The target was the daunorubicin/doxorubicin resistance ATP-binding protein DrrA from Bacillota.

Target sequence: MSNIIEVFNLKKSYQETAAVKDLSFTIKKGELFSLLGPNGAGKSTTIDILCTLLKPDGGEVKINGFRAGKEDLQIKNDIGIVFQDSILDASLTVRENLYLRSKFYIKKKSRIQQAVHEAALAVSAMEYIDRPYGKLSGGQRRRADIARAMVHKPSVLFLDEPTAGLDPQVRHDVWEMILRLKEERNMTILLTTHYMEEAAVSDRIIMLDHGLVAAGGTPMELKEKYQVNTLDEVFLKVAKREEVLSCRY

Starting minibinder sequence: MDDHRYTEEEARELVKEFYELAEAAAAGIDPYLAFFKRELVLQKLYRALKYGIDDPAVKAVFN

Predicted complex (target, then binder):
């Protein structure tokens, strides 16, 4: 599989605080890739830069061969973004919210209707597609948020804390849907999380700490390297050592 | 549920805002803010139509 996301020496500072100090990694097409770390570690800053919503101070980013900073329109047309906080209108139905998002990408109404239907079907939201967004459960809202990000059939999904604020049973259900999207549609997904059990099912992980890569690799590689049975234990050992890792896969 | 009913004057101001944000986004001025605000304004315009506003400029946003 070829690399679809390529990040080299990414840097970003806010006045005297370096939010991202030097970040390099690659993601292969069809990979589920997790950025794991505490709040303030650089996760949201990294996602915002990759989504062309924030300009970095240095480094290079390529998404599906397009260079951030030079080909931002092409990138924006090929990515889907789910933020931690939703911008869907609570008084409009799921269908109406998806329709309105689709208008930024699709001109013909019949094609919009088809795109809305296909996106809702992909996340199993057809049963409540005509319900107001504000009347949905948290899990149903998250499915609608992801469907919105998919109406234009992006090559890459960016998910910022996709299960935050959901109870454990609902988190599991949403997570299973994300895995199904990755597998059945060969979707490339970069997500942020602070839940180790979610990161454990990813293809590859980067653990961020204070704007640096503290560890990276597959869950199996990390557990084997640090001779532990859980990612929680990996993180504890890594936080003491401040190791820098290069992306190899 | 948000139950606000827009007047025709309010709806026309939203149309103006929608196109100003589109221009700002095209010019690269604060693209994150322009991106989010454009969609929020579009949602308000759609609700205005849904609640009975019959203004040609509002309708033109949706073709």
């Amino acid at each position: 599989m070829s690399n679809i996301i390529e990040v080299f020496n990414l840097k970003k500072s806010y006045q005297e605080t370096a939010a991202v100090k030097d970040l390099s990694f690659t993601i292969k097409k069809g990979e589920l890739f997790s950025l794991l770390g505490p709040n303030g570690a650089g996760k949201s800053t990294t996602i915002d830069i990759l989504c062309t919503l924030l300009k970095p101070d240095g480094g290079e980013v390529k998404i599906n061969g397009f260079r951030a900073g030079k080909e931002d329109l092409q990138i924006k047309n090929d990515i889907g973004i789910v933020f931690q906080d939703s911008i869907l209108d609570a008084s409009l139905t799921v269908r109406e919210n998806l329709y309105l998002r689709s208008k930024f990408y699709i001109k013909k109404k019949s094609r919009i209707q088809q795109a809305v239907h296909e996106a809702a079907l992909a996340v199993s939201a057809m049963e409540y597609i005509d319900r107001p967004y504000g009347k949905l459960s948290g899990g149903q809202r998250r499915r609608a948020d992801i469907a919105r990000a998919m109406v234009h059939k992006p090559s890459v999904l960016f998910l910022d804390e996709p299960t935050a604020g959901l109870d454990p049973q609902v988190r599991h259900d949403v997570w299973e849907m994300i895995l199904r999207l990755k597998e059945e549609r060969n979707m490339t997904i970069l997500l942020t999380t602070h839940y180790m059990e979610e990161a454990a099912v990813s293809d590859r992980i980067i653990m961020l700490d204070h704007g640096l890569v503290a560890a990276g690799g597959t869950p199996m590689e990390l557990k084997e390297k640090y001779q532990v049975n859980t990612l929680d234990e990996v993180f504890l050992k890594v936080a003491k050592r401040e190791e820098v890792l290069s992306c190899r896969y | 549920m948000d139950d606000h009913r827009y007047t025709e004057e309010e709806a026309r101001e939203l149309v103006k805002e929608f196109y100003e944000l589109a221009e700002a986004a095209a010019a690269g001025i604060d693209p994150y803010l322009a991106f989010f605000k454009r969609e929020l304004v579009l949602q308000k315009l759609y609700r205005a139509l849904k609640y009975g506003i019959d203004d040609p400029a509002v309708k033109a946003v949706f073709n």

All structures and binding outcomes described here were computed predictions, not experimental measurements.

The first trial made the replacement F35R in the binder's second helix, where Phe35 lay against target Arg101. With the starting design as the parent, the predicted binding outcome was a loss. The variant could not be placed reliably on the target, perhaps because its new arginine and Arg101 repelled each other. The parent, always the best design so far, was kept.

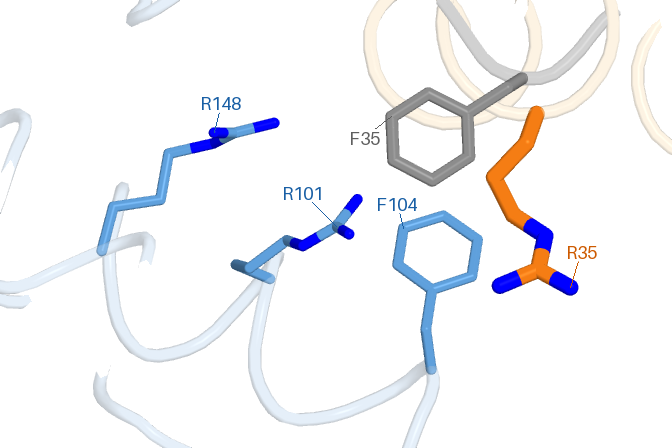
F35R overlaid on the parent's pose, with the old side chain gray, the new one orange, and target Arg101, Phe104 and Arg148 blue. Each close-up shows one of several predicted models, with close polar atoms joined by dashes; the text follows the consensus of the predictions, so the two can differ.

The second trial tested D2H/Y46E. In the binder, the loop residue Asp2 grazed target Ser91, while Tyr46 on the second helix rested on target Leu92, Glu96 and Leu100. Set against the parent, the variant was a weaker predicted binder and was dropped. No dependable bound structure emerged. Glutamate plausibly removed aromatic cover from the leucines and repelled Glu96, although D2H may also have contributed.

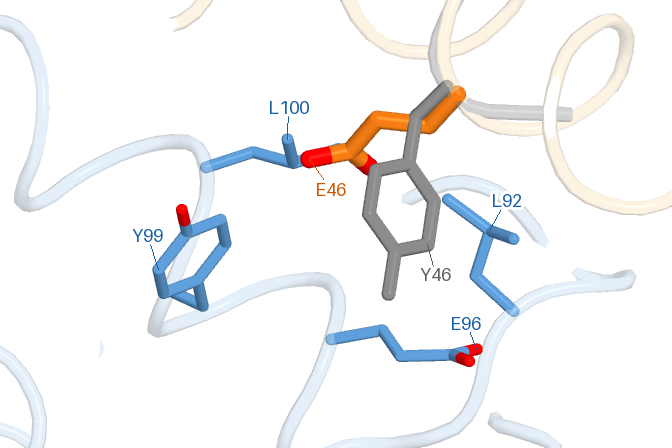
Y46E overlaid on the parent's pose, beside target Leu92, Glu96, Tyr99 and Leu100.

The third trial, F35S/Q43M, altered both the phenylalanine facing target Arg101 and binder Gln43, two helical turns along. Gln43 hydrogen-bonded to the backbone of target Ile87 and touched Asp89, Leu92 and Leu100. These replacements yielded a looser predicted binder, so the parent stayed. The binding geometry was uncertain. Serine offers little packing surface and methionine cannot reproduce an amide's hydrogen bonding, so either could have been responsible.

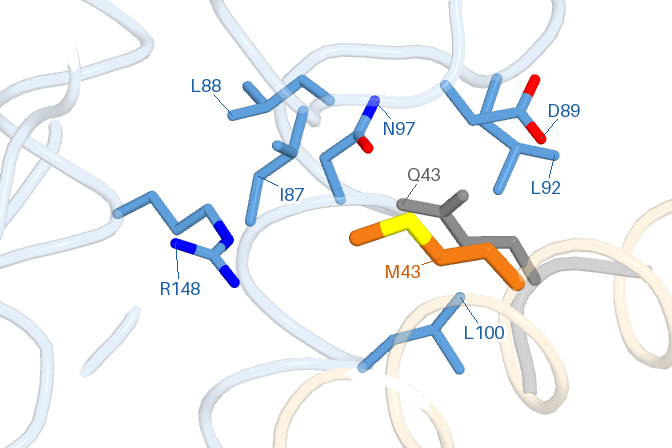
Q43M among target residues including Ile87, Asp89, Leu92 and Leu100.

The fourth trial combined F35M/L40F on the second helix, where Phe35 met target Arg101 and Leu40 only brushed target Ile87. The modelled complex was likely tighter than the parent's. Binder Phe40 now packed against Ile87, whereas Met35 had no consistent partner. The larger ring may have added nonpolar contact, or flexible methionine may have eased crowding. Both replacements were carried into the new parent.

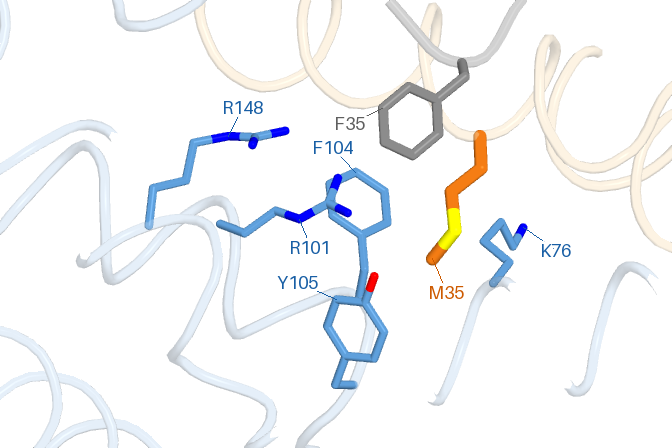
F35M with target Lys76, Arg101, Phe104, Tyr105 and Arg148.

The fifth trial introduced Y32F/E39W on the same helix. Binder Tyr32 touched target Leu53, and binder Glu39 formed salt bridges with target Arg101 and Arg148 while lying against Phe104. Relative to the parent, the computed outcome was a large loss, and the pair was discarded. No convincing complex was obtained. Tryptophan would put bulk where a carboxylate had balanced the arginines, a likely cause, although the lost tyrosine hydroxyl was not tested separately.

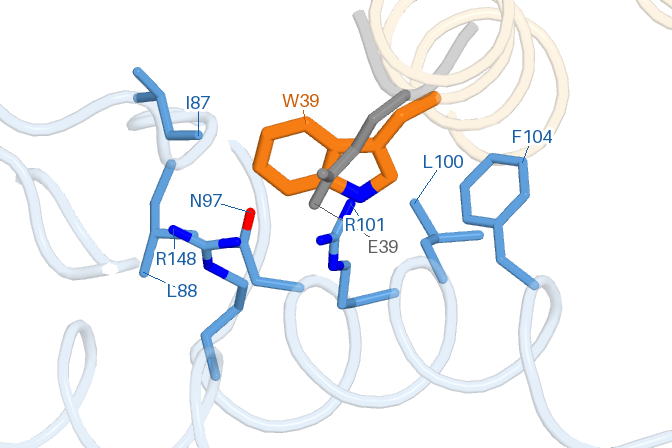
E39W and its target neighbours, including Arg101, Phe104 and Arg148.

The sixth trial was K50R/F62R. Binder Lys50, late in the second helix, formed a salt bridge with target Glu96, and Phe62 in the third helix contacted target Leu100 and Lys103. The variant was predicted to bind more weakly than the parent, which was retained. The binder sat differently, with Arg50 pairing with target Asp85 and Arg62 making no lasting contact. Placing positive charge near Lys103 may have helped dislodge it, but neither replacement was isolated.

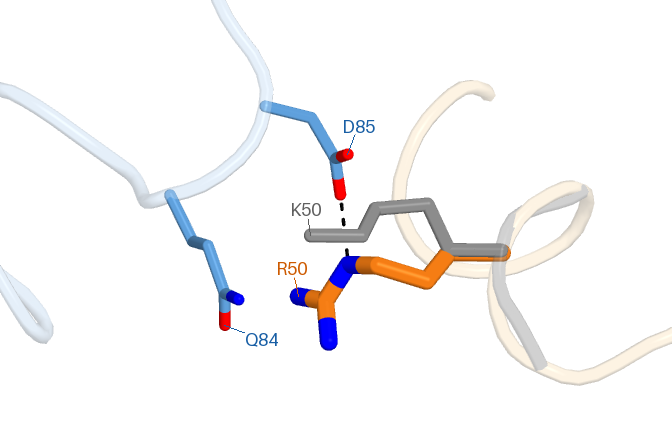
K50R near target Gln84 and Asp85, with the parent overlaid on the variant's pose.

The seventh trial, E39D/Q43R, changed the binder glutamate that bridged target Arg101 and Arg148 and the glutamine that bonded to the target's Ile87 backbone. Together they yielded a much looser predicted binder and were not kept. The variant found no well-defined position. Aspartate might have fallen short of the arginines, while arginine might have been too long for the glutamine's site.

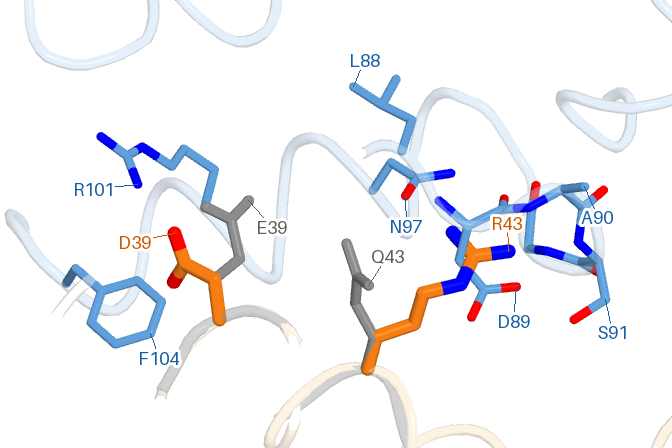
E39D/Q43R overlaid on the parent's pose, with target residues including Asp89, Leu92, Arg101 and Phe104.

The eighth trial applied R38M to the second helix, where Arg38 lay against target Phe104. The predicted complex was likely much looser than the parent's, so arginine stayed. No trustworthy arrangement remained to inspect. Methionine preserves a long nonpolar chain, which suggested that the guanidinium group mattered, possibly through its attraction to the aromatic ring.

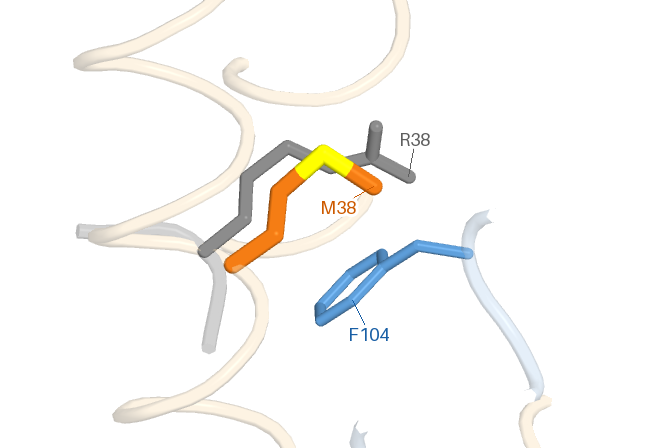
R38M beside target Phe104.

The ninth trial tested E39D alone, shortening the binder side chain that reached target Arg101, Arg148 and Phe104. Compared with the parent, the predicted outcome was a large loss, and glutamate was retained. The bound position was again unresolved. Since aspartate keeps the charge but lacks one methylene group, the salt bridges probably depended on reach and geometry as well as charge.

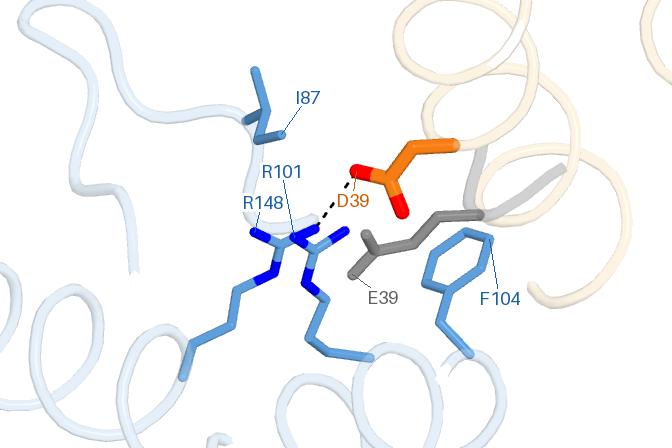
E39D with target Ile87, Arg101, Phe104 and Arg148.

The tenth trial made F36I in the second helix, where Phe36 contacted target Phe83 and Ile87. Set against the parent, this variant was a far stronger predicted binder and took its place. Ile36 kept both partners, while binder Pro31 gained contacts with target Asp72 and Leu73, and binder Tyr32 with target Ile79. The smaller, still hydrophobic side chain apparently let the beginning of the helix settle closer, extending the benefit beyond the replaced residue.

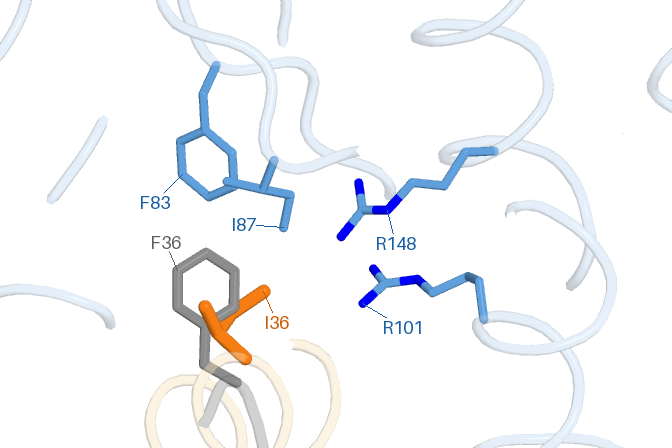
F36I with target Phe83, Ile87, Arg101 and Arg148.

The eleventh trial, Y46E/F62Q, exchanged two binder aromatics. Tyr46 covered target Leu92, Glu96 and Leu100, and Phe62 met target Leu100 and Lys103. The replacements yielded a far looser modelled binder than the parent and were abandoned. The new contacts could not be assigned. Both variants bearing Y46E had lost ground, consistent with a preference for nonpolar cover around Leu100, though each had carried a second change.

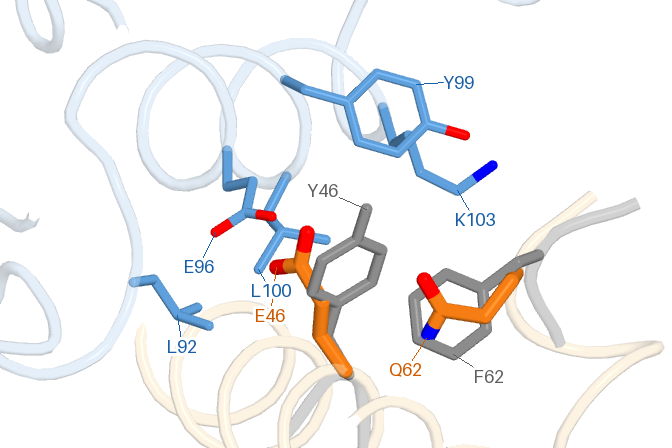
Y46E/F62Q overlaid on the parent's pose, near target Leu92, Glu96, Tyr99, Leu100 and Lys103.

The twelfth trial tested F40L/Q43V. Both binder residues engaged target Ile87, Phe40 through packing and Gln43 through a hydrogen bond to its backbone. The computed complex was likely far looser than with the parent, which stood. No reliable placement was found. Valine cannot make that side-chain bond and is less favorable in a helix, offering an explanation, although this pair alone could not apportion the effect.

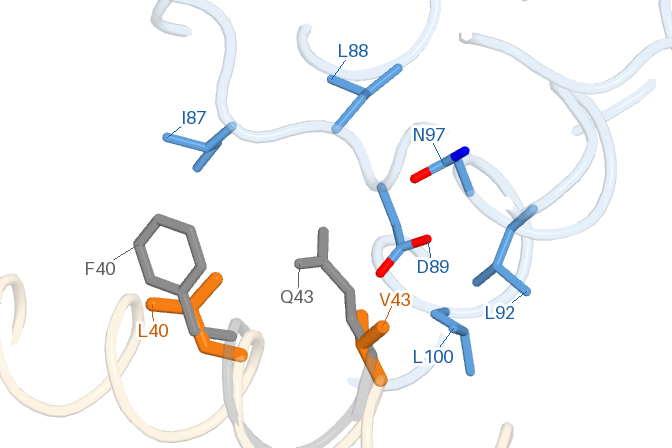
F40L/Q43V among target residues including Ile87, Asp89, Leu92 and Leu100.

The thirteenth trial, F40P/Y46R, replaced the binder's ring on target Ile87 and its ring on target Leu92, Glu96 and Leu100. Against the parent, the predicted outcome was a large loss, and neither change was kept. The mode of binding was unclear. Proline could have distorted the middle of the helix, and arginine, despite complementing Glu96 in charge, may have covered the leucines poorly.

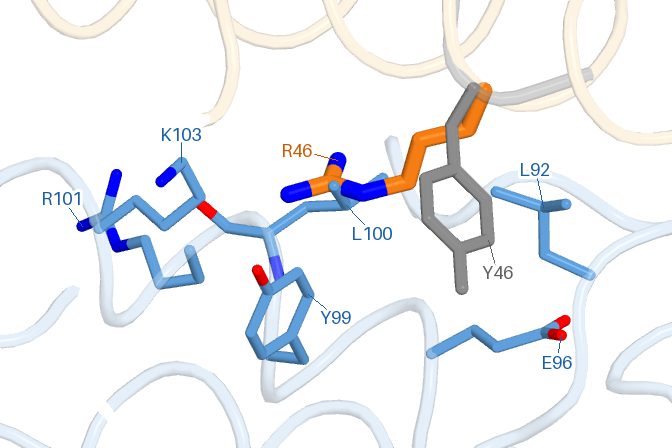
Y46R overlaid on the parent's pose, with target residues including Leu92, Glu96 and Leu100.

The fourteenth trial combined M35F/R38M. In the current parent, Met35 nestled against target Lys76, Arg101, Phe104 and Tyr105, and Arg38 also touched Phe104. The variant was a much weaker predicted binder than the parent and was set aside. It gave no credible bound structure. R38M alone had already been very costly in an earlier parent, so the result said little about restoring phenylalanine.

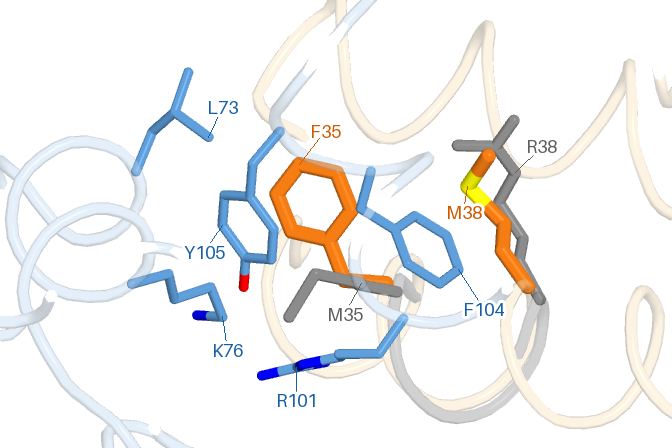
M35F/R38M with target Leu73, Lys76, Arg101, Phe104 and Tyr105.

The fifteenth trial placed L33A/Y51T at opposite ends of the second helix. Binder Leu33 leaned on target Leu53, and Tyr51 skimmed target Ser91. The pair yielded a far looser predicted binder, leaving the parent unchanged. Neither new residue held a contact. Binder Pro31 also lost target Asp72, and binder Tyr32 lost both its packing on target Ile79 and a hydrogen bond to Arg101. The clustering of these losses suggested, without proving, that Leu33 braced the beginning of the helix.

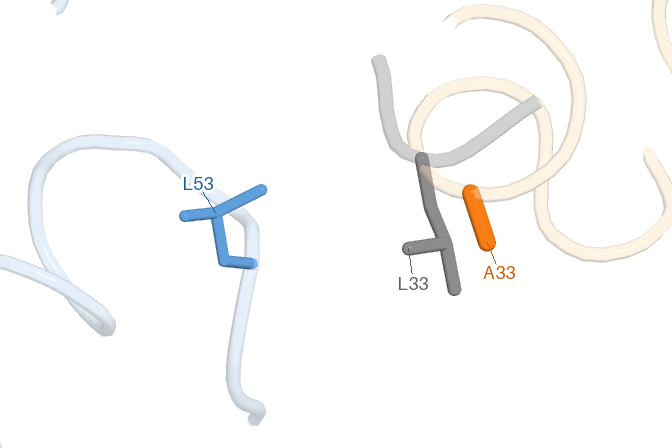
L33A beside target Leu53.

The sixteenth trial was A25E/F40L. Ala25 in the binder's first helix had no regular target partner, while Phe40 rested on target Ile87. The modelled complex was likely tighter than the parent's, and this variant became the parent. Glu25 formed a salt bridge with target Lys76, Leu40 maintained the Ile87 contact, and binder Tyr32 reached target Cys51. Binder Met35 lost touch with target Arg101, and binder Arg47 lost a hydrogen bond to target Ser91. The added charge pair was a plausible, though unisolated, source of the gain, and position 40 evidently did not require a ring.

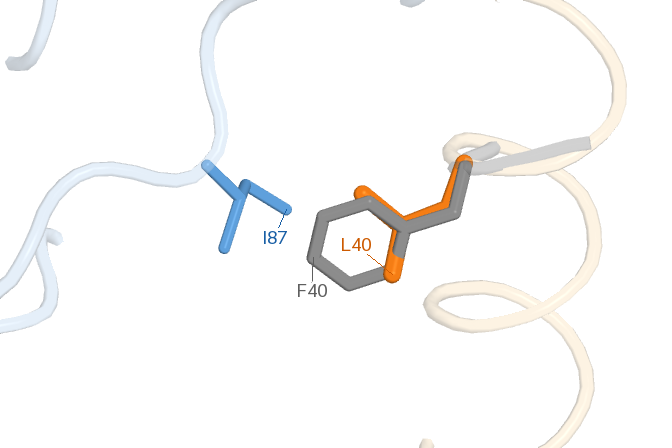
F40L beside target Ile87.

The seventeenth trial, E39K/K50V, changed binder Glu39, paired with target Arg101 and Arg148, and binder Lys50, paired with target Glu96. With the parent as the comparison, the computed outcome was a large loss, and the variant was dropped. Its position on the target was indeterminate. Lysine probably met repulsion from the arginines, while valine could not sustain the salt bridge to Glu96.

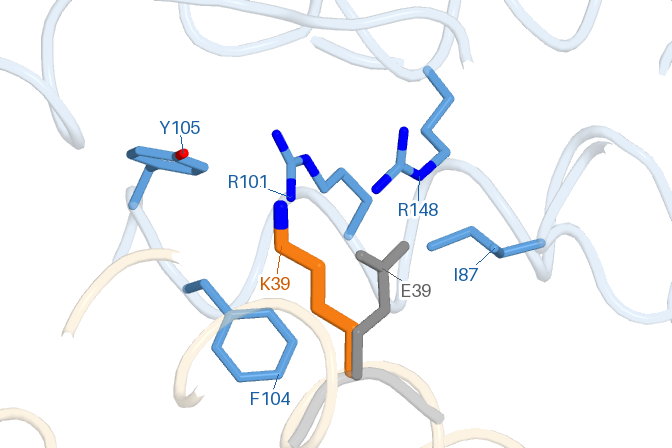
E39K overlaid on the parent's pose, among target residues including Arg101, Phe104 and Arg148.

The eighteenth trial, Q43G, removed the binder side chain that bonded to the backbone of target Ile87 and contacted Asp89, Leu92 and Leu100. The variant was a weaker predicted binder than the parent and was not adopted. Glycine lacked the hydrogen bond and scarcely reached the other residues, while binder Ile36 traded target Ile87 for Leu53. The emptied site and glycine's flexibility probably left the helix less well seated.

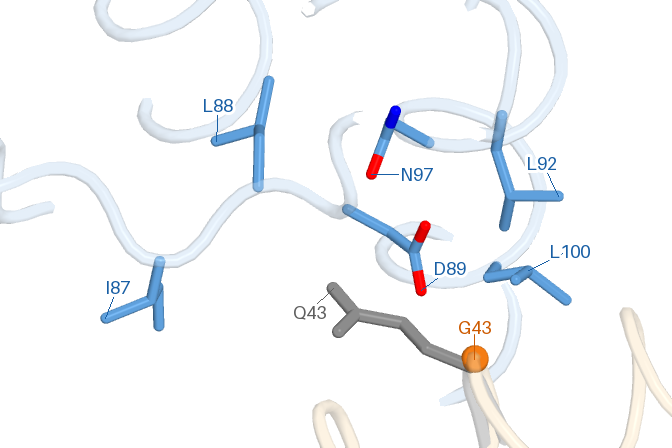
Q43G among target residues including Ile87, Asp89, Leu92 and Leu100.

The best design overall came from the sixteenth trial, and its predicted binding ranked far above that of the start. It carried A25E/F35M/F36I, position 40 having returned to leucine, and its interface was modelled with confidence.

Final sequence: MDDHRYTEEEARELVKEFYELAEAEAAGIDPYLAMIKRELVLQKLYRALKYGIDDPAVKAVFN

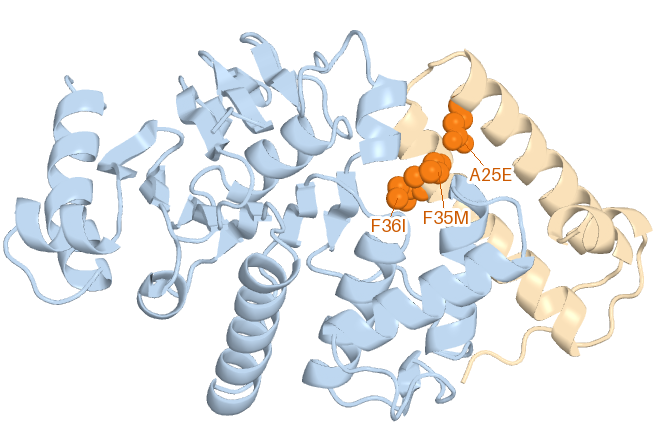
The final complex, with the target pale blue, the binder pale orange, and the side chains of A25E/F35M/F36I as orange spheres.

Taken together, the predictions favored an interface carried by the binder's second helix. The clearest preferences, each tested singly, were glutamate at 39 to reach target Arg101 and Arg148, arginine at 38 against target Phe104, glutamine at 43 to bond with the target's Ile87 backbone, and compact isoleucine at 36 against target Phe83 and Ile87. Paired replacements gave more tentative support to leucine at 33, methionine at 35, and aromatics at 46 and 62 over target Leu100, with either leucine or phenylalanine accommodated at 40. At the edges, they favored binder Glu25 opposite target Lys76 and binder Lys50 opposite target Glu96. The predictions disfavored positive charge at 35, a shortened, bulky or oppositely charged residue at 39, and loss of the amide at 43, along with variants that put charge at 46 or proline within the binding helix.